# Side-chain replacements in a minibinder against a CBS domain-containing protein

The target is a CBS domain-containing protein from Actinomycetota, and the sequence used may represent a single domain. Its binding site is a mostly helical surface combining small nonpolar side chains with several charged ones.

Target sequence: MARWGGWARASDGLPGDVQVRDVMTPAPETVTLDAPLTAVARLMAEKNIGDVIVVEPGTERVAGIVTDRDIAIRAVAEGRNPDTTTVEEIFSRDLVAAGPADSVRRVIDLMEDLKVRRLPVVEADRAVGIVSLGDLAVETNVGSAIAEISAAAPDR

Starting 74-residue minibinder: SLFASDEERREYEYLHSRYRGVLEADLAAGDSPEEIRELLRRLEASRQPDEPLRVAVAYVAFLKDRAERKAAAQ

Co-folded model of the target and the binder:
Amino acid sequence: MARWGGWARASDGLPGDVQVRDVMTPAPETVTLDAPLTAVARLMAEKNIGDVIVVEPGTERVAGIVTDRDIAIRAVAEGRNPDTTTVEEIFSRDLVAAGPADSVRRVIDLMEDLKVRRLPVVEADRAVGIVSLGDLAVETNVGSAIAEISAAAPDR
Amino acid sequence: SLFASDEERREYEYLHSRYRGVLEADLAAGDSPEEIRELLRRLEASRQPDEPLRVAVAYVAFLKDRAERKAAAQ
Repeated sequence: MARWGGWARASDGLPGDVQVRDVMTPAPETVTLDAPLTAVARLMAEKNIGDVIVVEPGTERVAGIVTDRDIAIRAVAEGRNPDTTTVEEIFSRDLVAAGPADSVRRVIDLMEDLKVRRLPVVEADRAVGIVSLGDLAVETNVGSAIAEISAAAPDR
Repeated sequence: SLFASDEERREYEYLHSRYRGVLEADLAAGDSPEEIRELLRRLEASRQPDEPLRVAVAYVAFLKDRAERKAAAQ
């Protein structure tokens, strides 16, 4: 079916000044680089989330991201002991993040380009939130447009 | 087909095969047979593409719980 009728991108139908901070979920879950993978898996299960922001111990500066796939594939499937393997050994430093002052339009463009449904929100190297397609659908008048993107690109 | 891509299918097959082996080895050790049998049942009964991944995470989370029980019993 047509993805957007007369629009080139999902963001084309959005107000220009809605900021990420206005729609993001604050106080995101984080783990430190020295956390054992079993603690991370427990957090993922308890919060029903598939990725967690990784921070440096003590300072809470963002270091990257760790995912359920990282744990499943890079740790236990590769024969490592997840009780003694730490986040530092398997996490991804390739974090793409939004800023809280970024427009929602920019975030939707990033989500489409990267084929992701969530982005961490980082300010001055600190994790300040998570913005998701679900949050955008609830908080904005573009919910039907975002729902069409989600249906047309069934990526998990 | 259940899978959106060949990549998703290959991940499913890899995780299913690998975690069946991991869970069977844990079961053979006899430490937590009821919990491990349930994870094996979920793994074998699933028709969802992401269930092996969910079982993997559940198993790793369970290892934390088991380690904590053992530490408390010392």

The binder's first helix lies against target Arg69, Ala72, Val76 and Ala77, while its third helix reaches across to Thr38, Ala41 and Arg42. All structures and outcomes are computed, and none has been confirmed by experiment. Each mutant is built on and compared with the current lead, initially the starting design.

## 1. R18V

Under R18V, interaction with the target is predicted to be favored. In the first helix, binder Arg18 rests on target Ala77 and hydrogen bonds to its backbone, whereas valine keeps only the nonpolar contact. Binder Leu15 and Tyr19 also lose contacts, so the contacts alone do not explain the gain, although a compact side chain may suit this alanine. The mutant becomes the current lead.

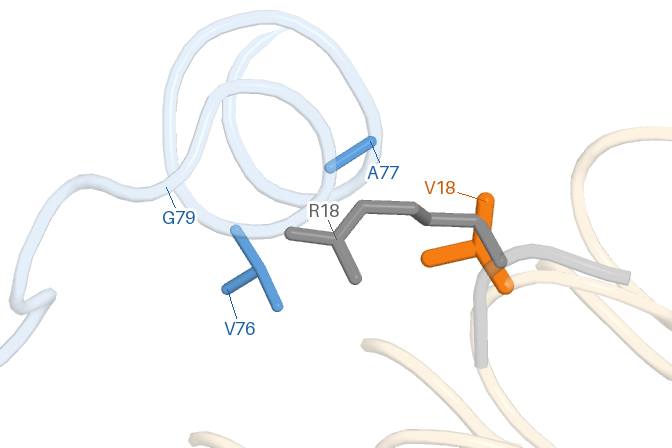
R18V beside target Val76, Ala77 and Gly79, with the old side chain in gray, the new one in orange and target residues in blue. Throughout, dashed lines are the polar contacts of just the one model drawn; a bond that most other predictions lack is treated as absent in the text.

## 2. D65A

Given D65A, the mutant is expected to fall short of the current lead in binding. Binder Asp65, in the third helix, forms a salt bridge with target Arg42, which alanine only grazes. Losing this polar interaction with nothing in its place probably outweighs the return of binder Leu15 to target Ala72. Asp65 stays.

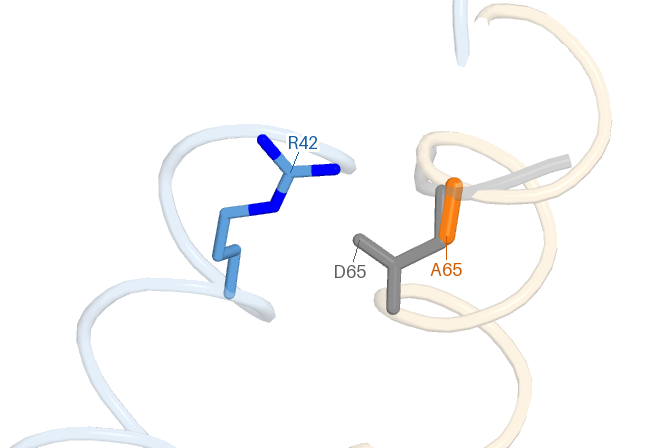
D65A beside target Arg42.

## 3. Y19R

The binder is modified through Y19R, and its predicted affinity falls sharply. Tyr19, in the first helix, covers target Ala72 and Val76 and hydrogen bonds to the Ala72 backbone. The mutant cannot be placed reliably on the target, so its contacts are unknown. A charge may be poorly tolerated on this nonpolar patch, and the replacement is dropped.

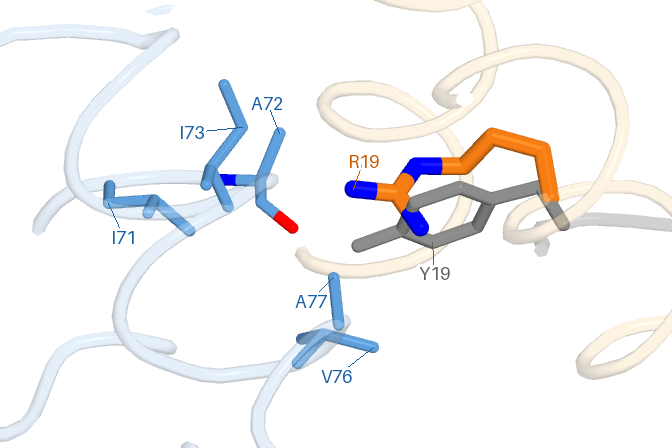
Y19R laid onto the earlier design's pose, near target Ala72, Val76 and Ala77.

## 4. E11G

In the presence of E11G, modelled binding appears greatly diminished. Binder Glu11 lies against target Arg69 and forms a salt bridge with it, while the glycine mutant yields no dependable binding arrangement. Glycine removes the charge pair and may also loosen the first helix. Glu11 is retained.

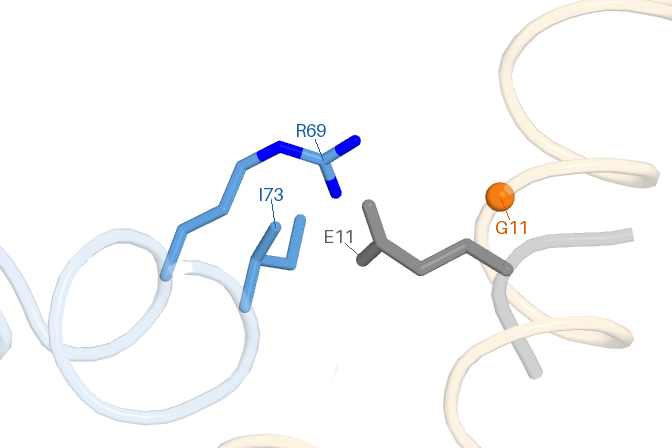
E11G near target Arg69 and Ile73.

## 5. Y19L+L63R

Incorporating Y19L+L63R is predicted to boost affinity. Leu19 gives up the tyrosine's contacts with target Ala72 and only brushes Val76. In the third helix, Arg63 settles against target Pro82, which Leu63 scarcely reaches, and hydrogen bonds to Asn81. Binder Leu15 gains contact with target Ala72 and Ile73, and binder Val57 with target Met44. Neither replacement can be credited alone, and both enter the current lead.

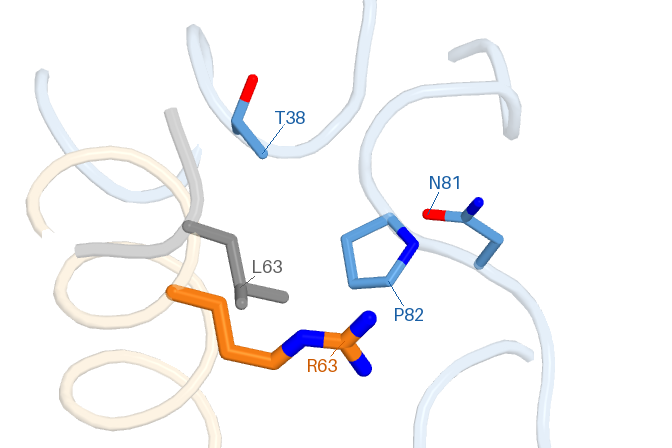
L63R near target Thr38, Asn81 and Pro82.

## 6. K64F

Under K64F, predicted interaction with the target is essentially unaffected. In the third helix, phenylalanine lies against target Thr38 and Arg42 just as Lys64 does, while binder Glu68 loses its salt bridge to Arg42. The ring seems merely to substitute for the lysine's hydrocarbon stem, and it is not adopted.

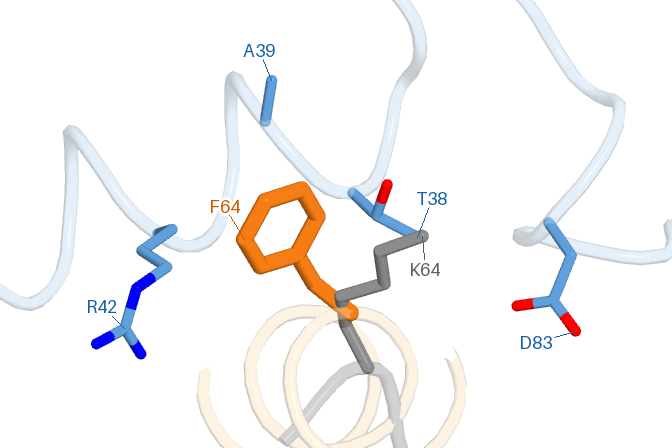
K64F near target Thr38, Ala39, Arg42 and Asp83.

## 7. K64Y

Given K64Y, the mutant is expected to surpass the current lead in binding. Tyrosine keeps the lysine's contacts with target Thr38 and Arg42 and adds Ala39. Binder Glu68 again loses its salt bridge, and binder Glu11 sits less closely against target Arg69. Since phenylalanine brings no gain, the hydroxyl's extra reach or polarity probably matters. This mutant becomes the current lead.

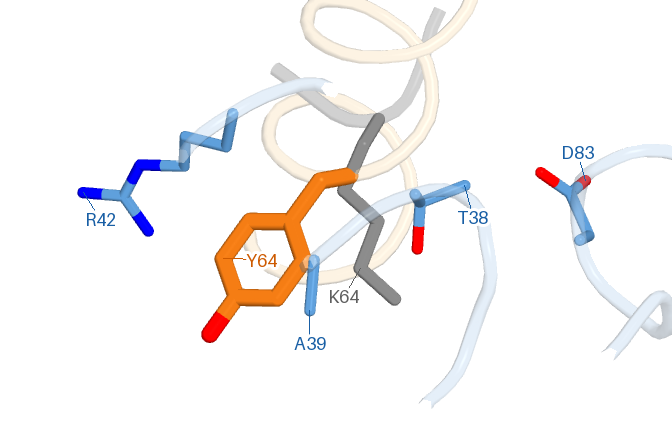
K64Y near target Thr38, Ala39, Arg42 and Asp83.

## 8. D65Y

With the binder modified through D65Y, its computed affinity holds about steady. Tyrosine gives up the salt bridge to target Arg42, but leans on that side chain and hydrogen bonds to target Glu46. These new interactions plausibly offset the loss. The current lead keeps Asp65.

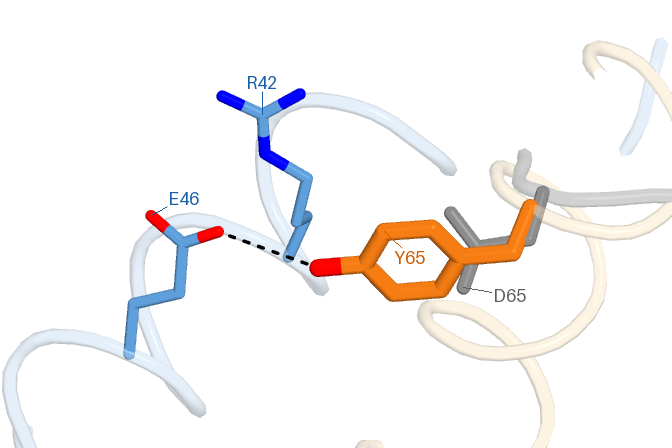
D65Y beside target Arg42 and Glu46.

## 9. L2A

In the presence of L2A, predicted binding appears unaffected. Position 2 lies in the binder's N-terminal loop, where neither leucine nor alanine makes lasting contact with the target, which probably explains the indifference. The replacement is not kept.

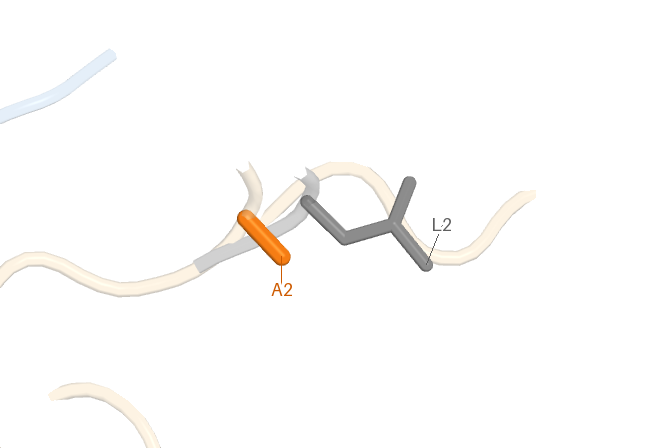
L2A, with no target residue close enough to be drawn.

## 10. V18A+P49Y

Incorporating V18A+P49Y is not expected to alter affinity appreciably. Ala18 preserves the valine's contact with target Ala77, and loop position 49 stays clear of the target as either proline or tyrosine. Binder Glu11 gains close contact with target Arg69 and Ile73. The pair could conceal opposing effects, and neither replacement is carried forward.

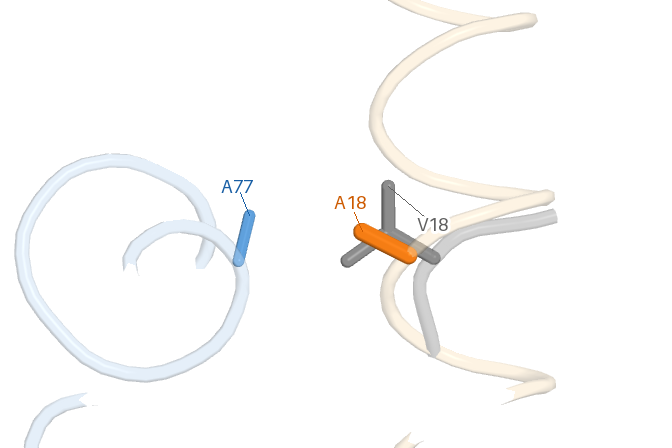
V18A beside target Ala77.

## 11. Y59W

Under Y59W, modelled interaction with the target is about unchanged. Binder Tyr59, in the third helix, has no persistent target contact, whereas the larger tryptophan reaches Val76 and Pro82. Binder Val18 also gains contact with target Val76, but binder Val22 loses it, and the hydrogen bond from binder Arg63 to target Asn81 disappears. Gains and losses seem to cancel, and Tyr59 remains.

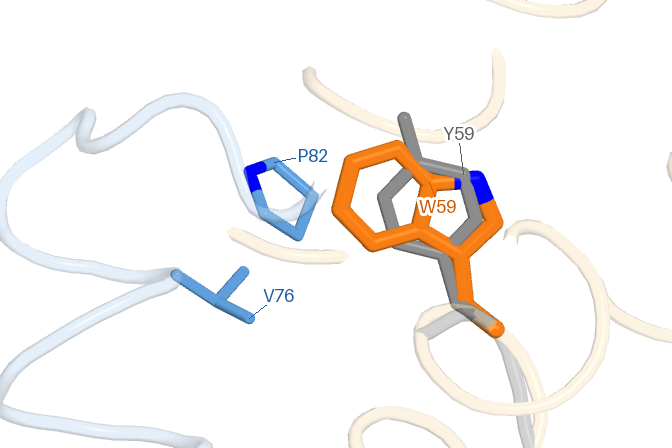
Y59W beside target Val76 and Pro82.

## 12. V57S

Given V57S, the mutant is expected to bind less well than the current lead. Binder Val57, in the third helix, fits against target Ala41, Met44 and Asp68, and serine makes only glancing contact with them. The smaller, polar side chain probably leaves this largely nonpolar spot underfilled. Val57 stays.

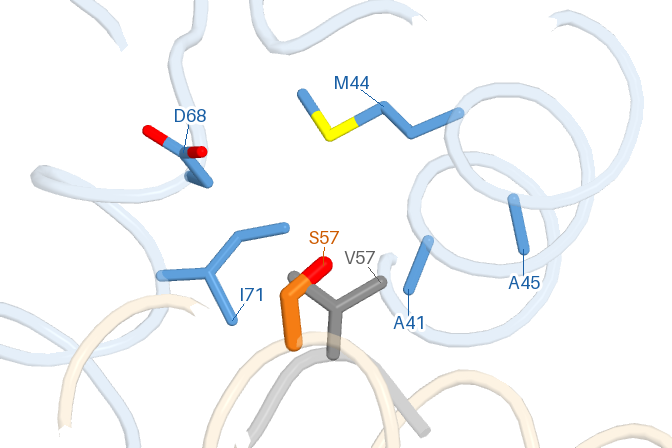
V57S among target Ala41, Met44, Ala45, Asp68 and Ile71.

## 13. L39F+P49Y

The binder is modified through L39F+P49Y, and its predicted affinity drops steeply. Neither position 39, in the second helix, nor loop position 49 consistently touches the target before or after. However, binder Val60 loses contact with target Ile71, and binder Tyr64 with target Ala39. This suggests an indirect shift of the third helix, attributable to neither replacement alone. Both are discarded.

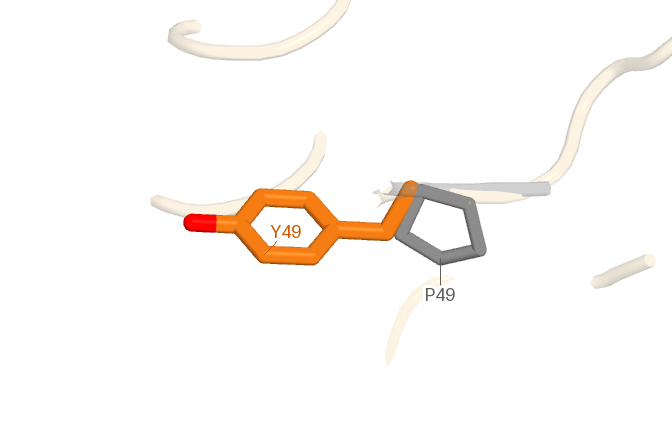
P49Y with the old binder laid onto the new pose and no target residue close enough to be drawn.

## 14. P49Y

In the presence of P49Y alone, modelled binding appears diminished. Unlike the proline, Tyr49 skims target Arg69, while binder Glu11 and Leu19 gain contact with target Arg69 and Val76, respectively. These additions do not explain the decline, though proline may help shape the loop. Comparison with the paired mutants suggests that V18A offsets this cost and L39F deepens it. Pro49 is retained.

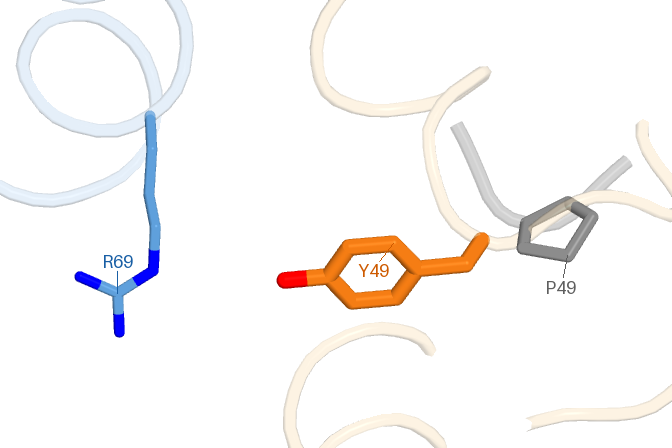
P49Y near target Arg69.

## 15. A58Q

Incorporating A58Q is predicted to reduce affinity greatly. Binder Ala58, in the third helix, makes no steady target contact, and glutamine only just reaches Ala45. Binder Leu19 gains contact with target Val76, while binder Tyr64 loses target Ala39. Such small shifts hardly account for the drop, although the longer side chain may disturb the seating of the helix. Ala58 stays.

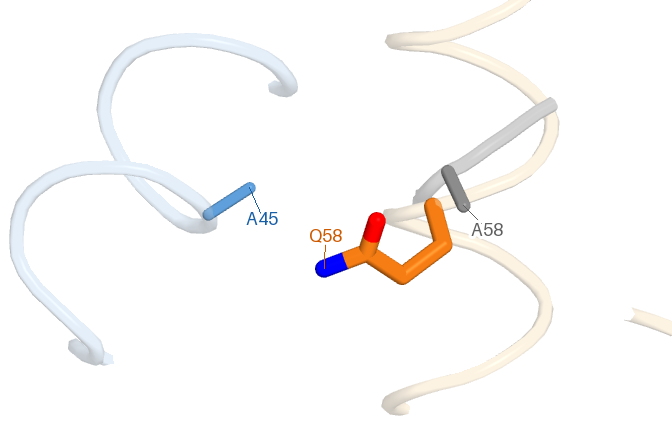
A58Q near target Ala45.

## 16. P52V

Under P52V, predicted interaction with the target is strongly disfavored. Neither residue at this position engages the target, and the only contact change is closer packing of binder Glu11 on target Arg69. The contacts offer no explanation, but proline may help define the start of the third helix. The replacement is dropped.

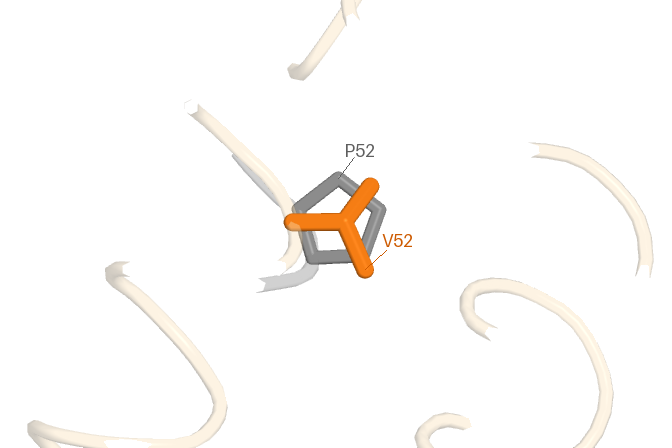
P52V, with no target residue close enough to be drawn.

## 17. D65S

Given D65S, the mutant is expected to trail the current lead in binding. Serine loses the aspartate's salt bridge and holds no lasting target contact. Binder Glu68 regains its salt bridge to target Arg42, apparently without compensating. Like alanine, serine seems to lack both the charge of aspartate and the reach of tyrosine. Asp65 is kept.

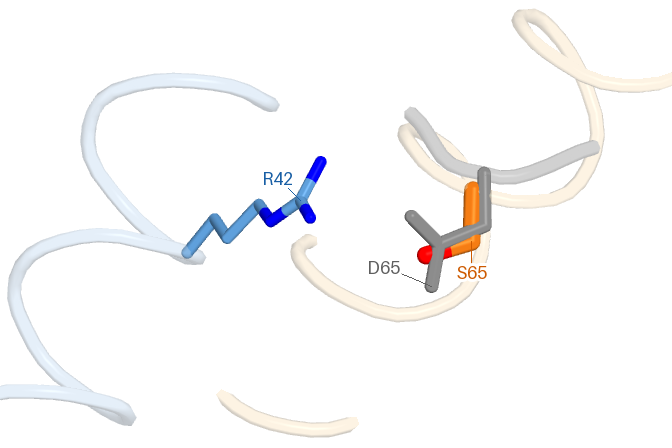
D65S near target Arg42.

## Final design and target preferences

The best design is mutant 7, carrying R18V+Y19L+L63R+K64Y. It is predicted to bind far better than the starting design, with a confidently modelled interface.

Final sequence: SLFASDEERREYEYLHSVLRGVLEADLAAGDSPEEIRELLRRLEASRQPDEPLRVAVAYVAFRYDRAERKAAAQ

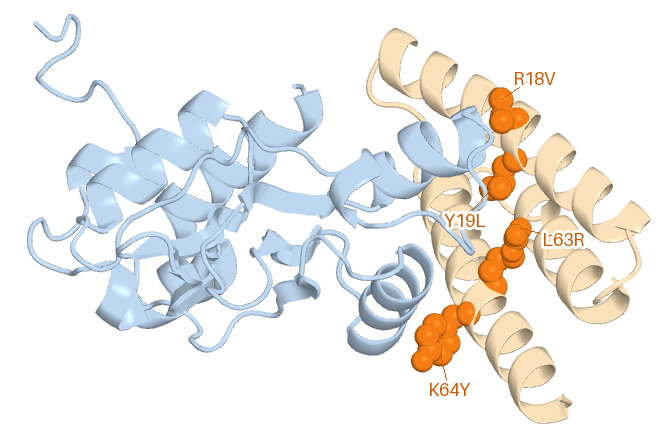
The final complex, with the target in pale blue, the binder in pale orange and side chains that differ from the start as orange spheres.

The predictions favor a nonpolar center bordered by polar interactions. In the binder's first helix, Tyr14, Leu15, a compact residue at 18 and Val22 cover target Ala72, Ile73, Val76 and Ala77. In the third, Leu53, Ala56, Val57, Val60 and Ala61 form the nonpolar face, with Val57 against target Ala41 and Met44.

At the edges, the predictions favor acidic partners for the target's arginines: binder Glu11 for Arg69 and binder Asp65 for Arg42, though tyrosine serves about equally at 65. Tyrosine is preferred at binder position 64, across target Thr38, Ala39 and Arg42. Binder Arg63, introduced together with Leu19, meets the target loop through Asn81, Pro82 and a salt bridge to Asp83.

The predictions argue against arginine at binder position 19, glycine at 11, serine at 57, and alanine or serine at 65. They also favor preserving Leu39, Pro49, Pro52 and Ala58, which have no steady target contact but may support the shape of the binding face.